# Exploring a nanobody against a phosphatase, swap by swap

The target is a phosphatase: MTLKYKHVAIDFDGTIVNDGCYPAGGKFKENAVHVMKRIIAEGGFISIWTCRNGKEQEEVITEKLTNAGIYDFKLNAPFDYFTNIYGGDNARKIFADTYIDDRSIHAQQTGIDWYEIEKMLFESVDKDKK

The starting nanobody, numbered sequentially like the target, is: DVQLVESGGGLVQPGGSLRLSCAASGFIFSIDAMGWFRQAPGKEREFIGGIYVDSGRTYYAVSVKGRFTISRDNSKNTLYLQMNSLRPEDTAVYYCAATDDNTVTSRREIDYWGQGTLVTVSS

Backbone model:
Amino acid sequence: MTLKYKHVAIDFDGTIVNDGCYPAGGKFKENAVHVMKRIIAEGGFISIWTCRNGKEQEEVITEKLTNAGIYDFKLNAPFDYFTNIYGGDNARKIFADTYIDDRSIHAQQTGIDWYEIEKMLFESVDKDKK
Amino acid sequence: DVQLVESGGGLVQPGGSLRLSCAASGFIFSIDAMGWFRQAPGKEREFIGGIYVDSGRTYYAVSVKGRFTISRDNSKNTLYLQMNSLRPEDTAVYYCAATDDNTVTSRREIDYWGQGTLVTVSS
Repeated sequence: MTLKYKHVAIDFDGTIVNDGCYPAGGKFKENAVHVMKRIIAEGGFISIWTCRNGKEQEEVITEKLTNAGIYDFKLNAPFDYFTNIYGGDNARKIFADTYIDDRSIHAQQTGIDWYEIEKMLFESVDKDKK
Repeated sequence: DVQLVESGGGLVQPGGSLRLSCAASGFIFSIDAMGWFRQAPGKEREFIGGIYVDSGRTYYAVSVKGRFTISRDNSKNTLYLQMNSLRPEDTAVYYCAATDDNTVTSRREIDYWGQGTLVTVSS
């Protein structure tokens, strides 16, 4: 497994999809779907951590992700595995090993580039070290 | 507790159709979403599709979209899976799933599972 962070919390608008599309599902940023699928394929956990609220918007997000072949995720909630470790599930902050959000201080300066994010999430594998 | 009981599995030829049922009973008031998964021999349980109980809106895995249809009869608390244009790769044990979460896509976080019903699509 080359994934460095087991649980990844990822914002939706401006991070997975282009900003400005609410209430619609939006358009995926380049390489976002590939990286999210790779996280899941390597046994990682994805929590979508979004300001979108309410059942209708949760349905919009779920349909958008499932149409792209992304199934194994939680919406605005941690996986029970992680909350059981820390003794509760009513904290407003979702526990994750790392957070990907266009509003983080560093992303405000660099933008969201899913090719660079992939390099940050996964260890480089030396082909000669098989 | 919630109990889910699947039925309707069996042997079908390629190109054929089957309708699976899942009867829900017990303390069902907390269930927000229901859905279907399947497990082929030697593989992990795979999401097929789901339905939101309140809105009735459905969503599907890419592999079955356009061939499978999920519906629910609220008066009978019964979930259905209509499978059309069946292929040998659809052969699997099909599981009904329910959750008090707003989505049913994560096999790792399902609250209630049925026992499964076997579907065999023989060429």

Nothing here is measured; all structures and outcomes are computed predictions.

## Step 1: N102→L/T105→V/E109→D

Problem: Could N102→L/T105→V/E109→D weaken the interaction with the target?

Solution: Unlikely; predicted binding stays similar. In the binder's CDR3 loop, L102 gives up a hydrogen bond to target E58 but rests against target K55 and E58. V105 still touches target Y71 and F73, though without a hydroxyl it cannot bond to the Y71 backbone. D109 keeps the glutamate's contacts. The starting design remains the parent, the best design so far, on which each new step builds.

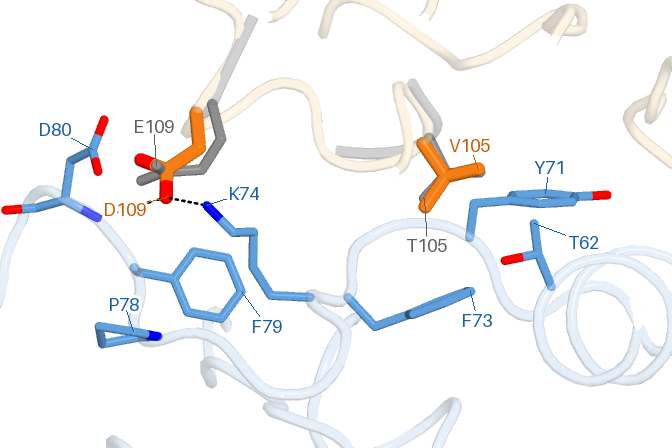
E109→D and T105→V near target Y71, F73, K74 and D80, with old side chains gray, new ones orange and target residues blue. Here and below, any dashes link polar atoms that lie close in one sampled model; the description keeps to bonds found in a majority of the models.

## Step 2: N102→D/E109→D/I110→V

Problem: Is N102→D/E109→D/I110→V predicted to improve on the parent?

Solution: No, it is a large setback. Binder N102 hydrogen-bonds to target E58, whereas D102 puts a negative charge beside that acid, a plausible source of repulsion. D109 keeps its salt bridge to target K74 but loses target F79 and D80. Binder position 110 makes no lasting contact either way. The parent stays.

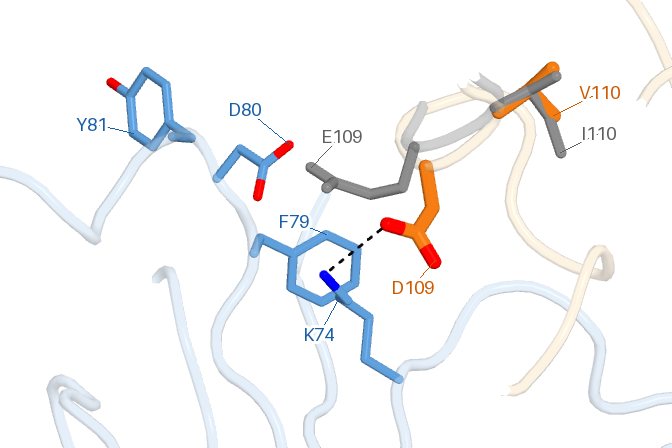
E109→D and I110→V with target K74, F79, D80 and Y81.

## Step 3: D54→N/Y59→W/D101→Y

Problem: Does D54→N/Y59→W/D101→Y make the binder stickier?

Solution: No, it is predicted to be far less sticky and is dropped. In the parent, D54 and D101 form salt bridges with target K55 and K74, respectively, while Y59 leans on target T62. Removing both charges and enlarging the ring could each hurt, but the variant cannot be placed reliably, so its contacts are unknown.

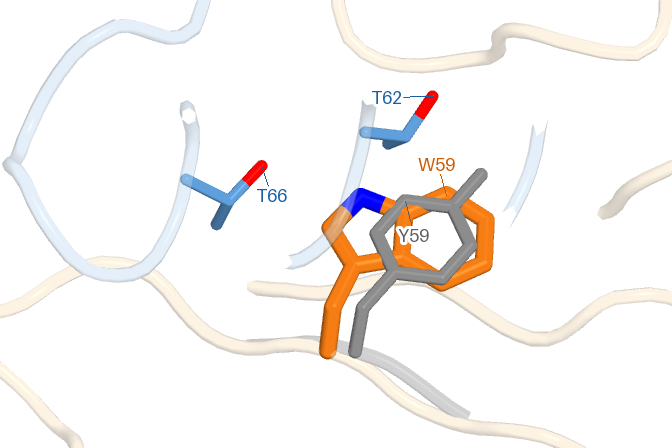
Y59→W with target T62 and T66.

## Step 4: E109→A

Problem: I need a binder at least as good as the parent. Does E109→A clear that bar?

Solution: Yes, and it is predicted to surpass it. Binder E109 forms a salt bridge with target K74 and a hydrogen bond to the backbone of target D80, but also sits near D80's negative charge. Alanine simply nestles against K74. Relief from that repulsion seems to outweigh the lost bonds, which fits the lack of gain in variants with the still acidic D109. E109→A is carried forward.

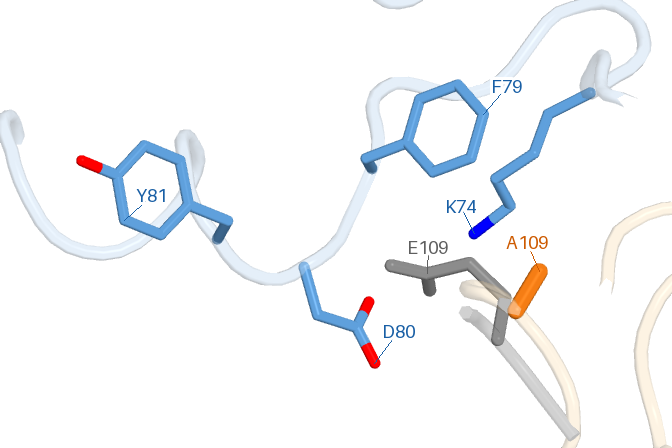
E109→A beside target K74, F79, D80 and Y81.

## Step 5: D101→K/S106→M/R108→Q

Problem: Does D101→K/S106→M/R108→Q make this a weaker binder?

Solution: Yes, a much weaker one in the prediction, with no dependable placement on the target. The parent's D101 pairs with target K74, which a lysine could repel. Its S106 and R108 hold target D72 through a hydrogen bond and a salt bridge, and the replacements lack the hydroxyl and charge involved. The parent is kept.

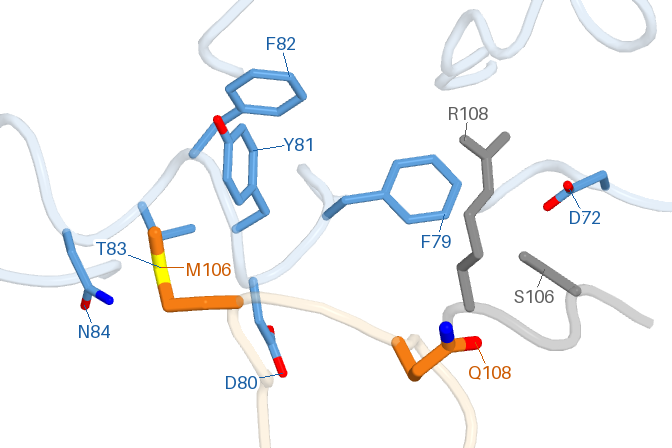
S106→M and R108→Q, laid onto the parent's pose, near target D72, F79 and D80.

## Step 6: Y52→F/D100→R/N102→R

Problem: Is Y52→F/D100→R/N102→R harmful or helpful to the complex?

Solution: Helpful, as modelled. Binder R102 turns a hydrogen bond with target E58 into a salt bridge. F52 loses the hydroxyl that bonds to target T62 but lies against target E59 and T62. R100 just grazes target D80, where D100 has no stable contact. Extra positive charge plausibly suits this acidic surface, though no swap can take sole credit. All three enter the parent.

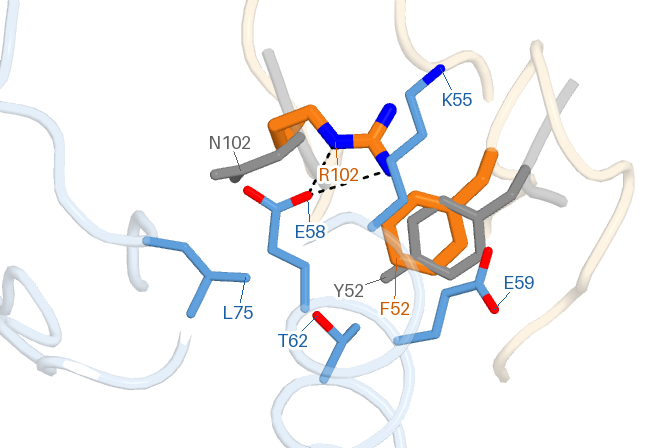
Y52→F and N102→R among target K55, E58, E59, T62 and L75.

## Step 7: A33→G

Problem: Could A33→G weaken the interaction with the target?

Solution: Unlikely; it is expected to stay similar. Neither residue at this CDR1 position has a lasting target contact. Elsewhere, binder R102 shifts its packing from target E58 to K55 and gains a salt bridge with target E59, while binder D101 and T103 lose some packing. These changes may cancel out. The parent keeps A33.

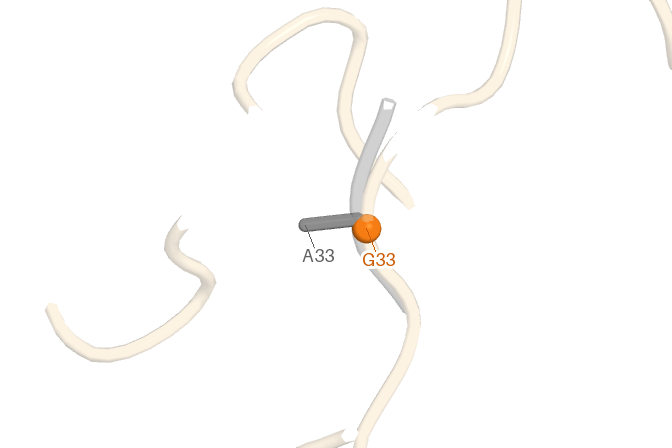
A33→G, with no target residue close enough to draw.

## Step 8: D32→N

Problem: Is D32→N predicted to be an improvement on the parent?

Solution: No, the two are roughly equal. The swap removes a negative charge from CDR1, but neither aspartate nor asparagine engages the target consistently, so that charge probably matters little. The parent is unchanged.

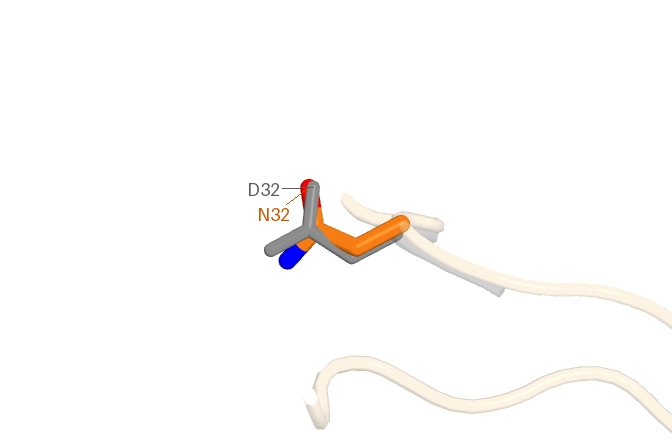
D32→N, with no target residue within drawing range.

## Step 9: F52→P/S55→G/Y59→K

Problem: Does F52→P/S55→G/Y59→K make the binder stickier to the target?

Solution: No, it is computed to be much less sticky. In CDR2, P52 only brushes target E59, where phenylalanine covers target E59 and T62, and G55 loses serine's hydrogen bond to E59. Binder K59 keeps contact with T62 and adds a salt bridge to E59, apparently too little to compensate. Proline and glycine may also disturb the loop's shape. None is kept.

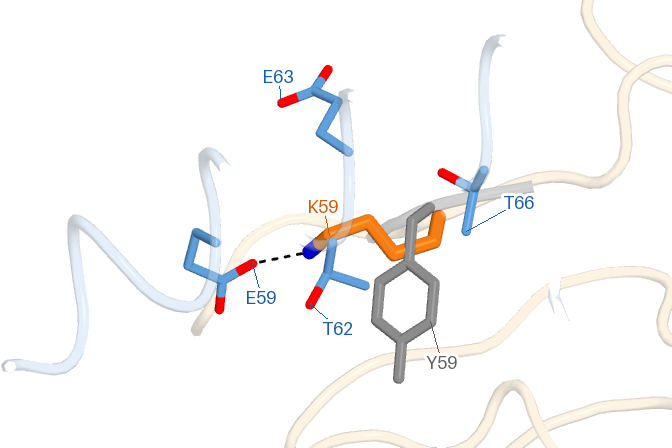
Y59→K with target E59, T62, E63 and T66.

## Step 10: F52→Y/D54→G/T105→V

Problem: Does F52→Y/D54→G/T105→V at least meet the bar set by the parent?

Solution: No, it is predicted to fall short. Binder Y52 regains its hydrogen bond to target T62, but G54 loses the salt bridge and packing with target K55. V105 gives up threonine's bonds to the backbone of target Y71 and F73, keeping F73 packing and adding a backbone bond to target D72. Since V105 is tolerated in step 1, G54 is a likelier culprit, though reverting F52 may contribute. The parent stands.

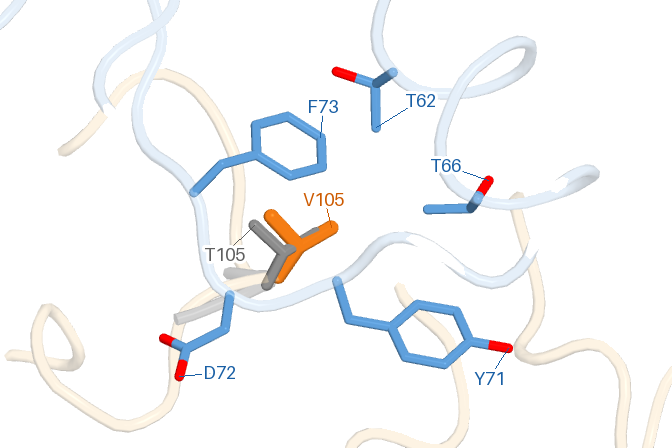
T105→V near target T62, Y71, D72 and F73.

## Step 11: D54→Y

Problem: Would D54→Y make this a weaker binder of the target?

Solution: Yes, it is predicted to be weaker. Tyrosine still lies against target K55 but cannot form aspartate's salt bridge. This lone swap suggests that the bridge is worth more than any repulsion between binder D54 and nearby target E59. D54 stays.

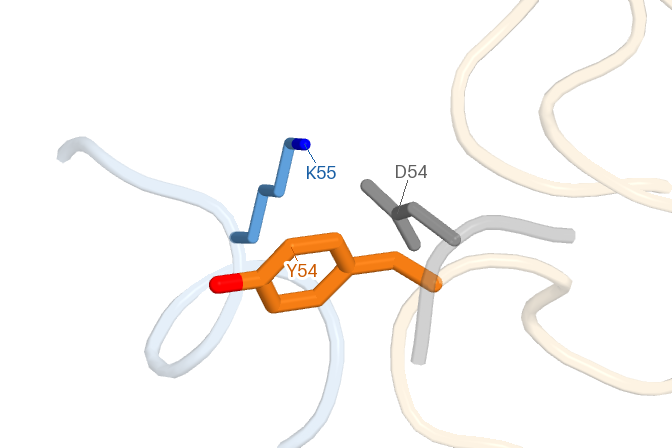
D54→Y beside target K55.

## Step 12: A33→G/D101→E/I110→V

Problem: Does A33→G/D101→E/I110→V harm or help the complex?

Solution: Neither; it is modelled as roughly neutral. Binder E101 packs less on target K74 but preserves the salt bridge, suggesting that either acid serves. Binder positions 33 and 110 remain without steady contacts, and R102 shifts toward target K55 and E59 as in step 7. The parent is retained.

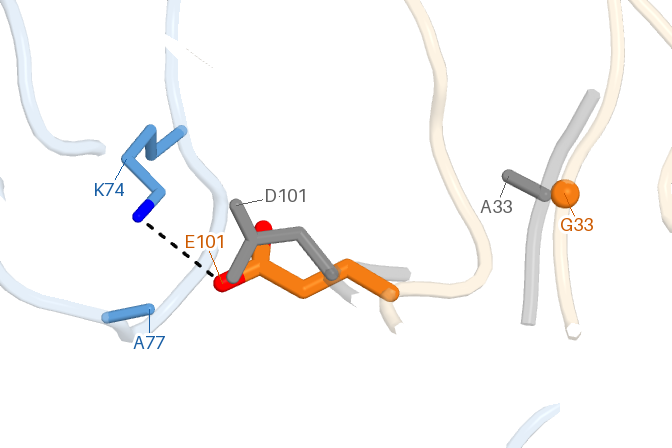
D101→E and A33→G, with target K74 and A77.

## Step 13: F52→Y/R102→V/R108→E

Problem: Could F52→Y/R102→V/R108→E weaken the interaction?

Solution: Yes, predicted binding drops sharply, and no trustworthy arrangement of the complex emerges. V102 cannot replace arginine's salt bridge to target E58, and E108 reverses the charge that pairs with target D72. Tyrosine at binder position 52 is compatible with earlier parents, so the lost arginines are the stronger suspects. The variant is set aside.

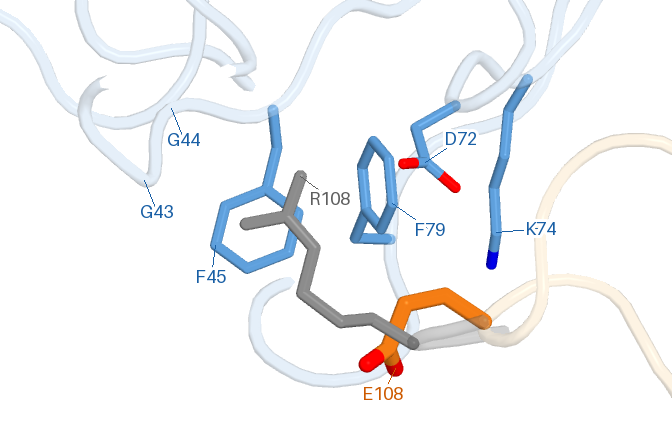
R108→E with target G43, G44, F45 and D72.

## Step 14: Y59→I/R102→Y/S106→N

Problem: Is the Y59→I/R102→Y/S106→N variant predicted to beat the parent?

Solution: No, it falls far behind. Binder I59 touches target E63 instead of T62. Y102 rests on target K55 and E58 but lacks arginine's salt bridge. N106 hydrogen-bonds to the backbone of target F73, whereas serine bonds to target D72. A looser hold on both E58 and D72 could explain the decline. The parent remains.

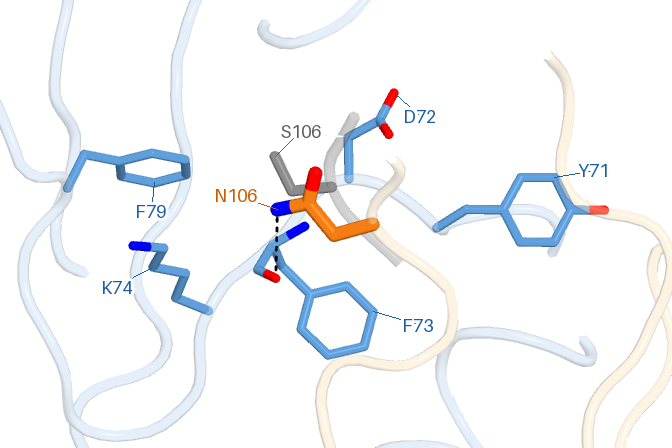
S106→N among target Y71, D72, F73 and K74.

## Step 15: F29→S

Problem: Is the binder stickier with F29→S?

Solution: No, it is predicted to be about equally sticky. Neither the large ring nor the small hydroxyl at this CDR1 site holds a target contact. Binder R102 gains packing on target K55, and T105 loses its bond to the backbone of target F73, with little apparent net effect. F29 stays in the parent.

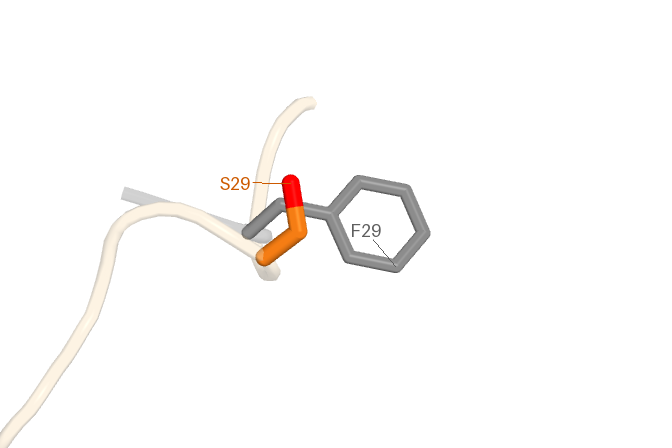
F29→S, with no target residue near enough to show.

## Step 16: T105→I/S106→V/D111→Y

Problem: I need to match the parent or do better. Does T105→I/S106→V/D111→Y clear that bar?

Solution: No, the prediction puts it far below. I105 loses threonine's bonds to the backbone of target Y71 and F73 and scarcely reaches Y71. V106 lies against target D72, F73 and F79 but lacks serine's hydrogen bond. Y111 replaces a like-charge encounter with target D80 by a hydrogen bond, seemingly too little to offset the missing hydroxyls at 105 and 106. The parent is kept.

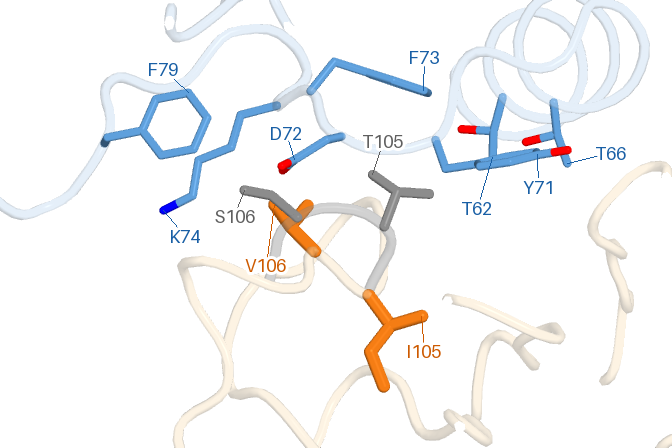
S106→V and T105→I near target Y71, D72, F73 and F79.

## Step 17: R57→K/T105→Y/R108→M

Problem: Might R57→K/T105→Y/R108→M make this a weaker binder?

Solution: Yes, it is expected to be far weaker. Binder K57 keeps a salt bridge to target E63 but loses the one to target E59. Y105, perhaps too bulky for threonine's place, only skims target Y71, D72 and F73. M108 retains packing on target F45 but loses the D72 salt bridge and the bonds to the backbone of target G43 and G44. Nothing carries forward.

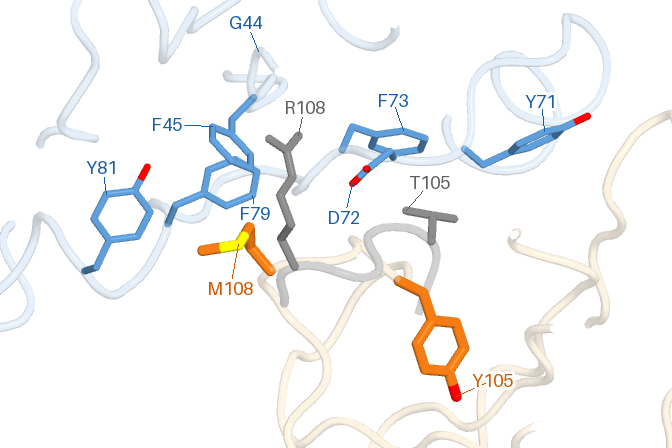
T105→Y and R108→M with target G44, F45, Y71, D72 and F73.

## Step 18: T105→F/S106→K/R108→K

Problem: Is T105→F/S106→K/R108→K harmful or helpful to the complex?

Solution: Very harmful, according to the prediction, which yields no reliable pose to inspect. The swaps remove the hydroxyls that hold target Y71, D72 and F73 in the parent. K108 stays positive, but lysine may not reproduce arginine's spread of hydrogen bonds. The parent stays as it is.

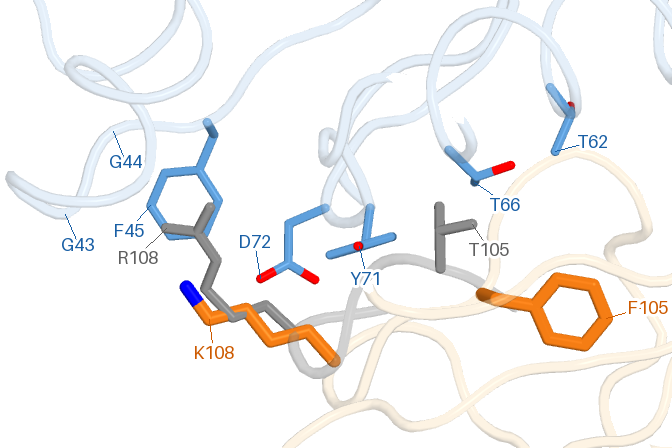
R108→K and T105→F with target G43, G44, F45, Y71 and D72.

## The final design

The best design combines E109→A from step 4 with Y52→F/D100→R/N102→R from step 6. It is predicted to be far better than the starting nanobody, with a confidently modelled interface.

Its sequence is: DVQLVESGGGLVQPGGSLRLSCAASGFIFSIDAMGWFRQAPGKEREFIGGIFVDSGRTYYAVSVKGRFTISRDNSKNTLYLQMNSLRPEDTAVYYCAATRDRTVTSRRAIDYWGQGTLVTVSS

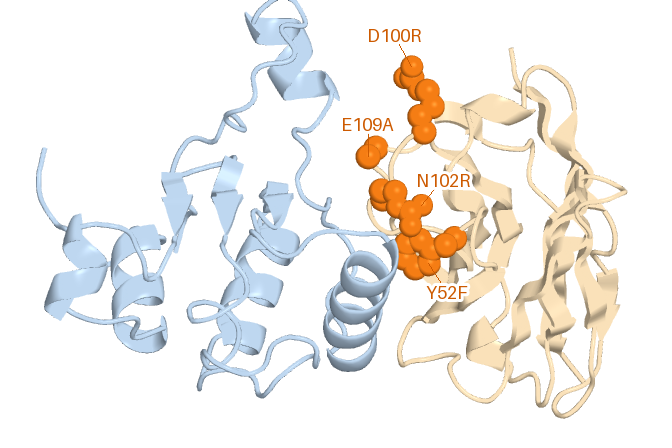
The whole final complex, with the target pale blue, the binder pale orange and the side chains that differ from the start as orange spheres.

## What this target wants from a binder

The predictions favor a polar grip on the target's Y71–F73 loop. Binder T105 and S106 supply small hydroxyl side chains, while R107 and R108 pair with target D72, and R108 also bonds to the backbone of target G43 and G44. Every variant that changes S106 or R108 fares far worse, though always alongside other swaps. At binder position 105, valine is tolerated in one combination, while larger residues appear only in large losses. Framework residues F47, A61 and V62 also meet target Y71, but are untested.

Along the target's acidic helix, the favored design offers positive charge and aromatic packing: R102 meets target E58, R57 meets target E59 and E63, and F52 and Y59 rest on target T62. Target K55 and K74 are matched by acids at binder positions 54 and 101, with the clearest evidence for D54.

Near target D80, the predictions favor a small, neutral alanine at binder position 109, even at the cost of a salt bridge. They argue against acids at binder positions 102, 108 and 109, and against trading CDR3's hydrogen bonds to the target loop for bulk. The CDR1 swaps tried make little predicted difference.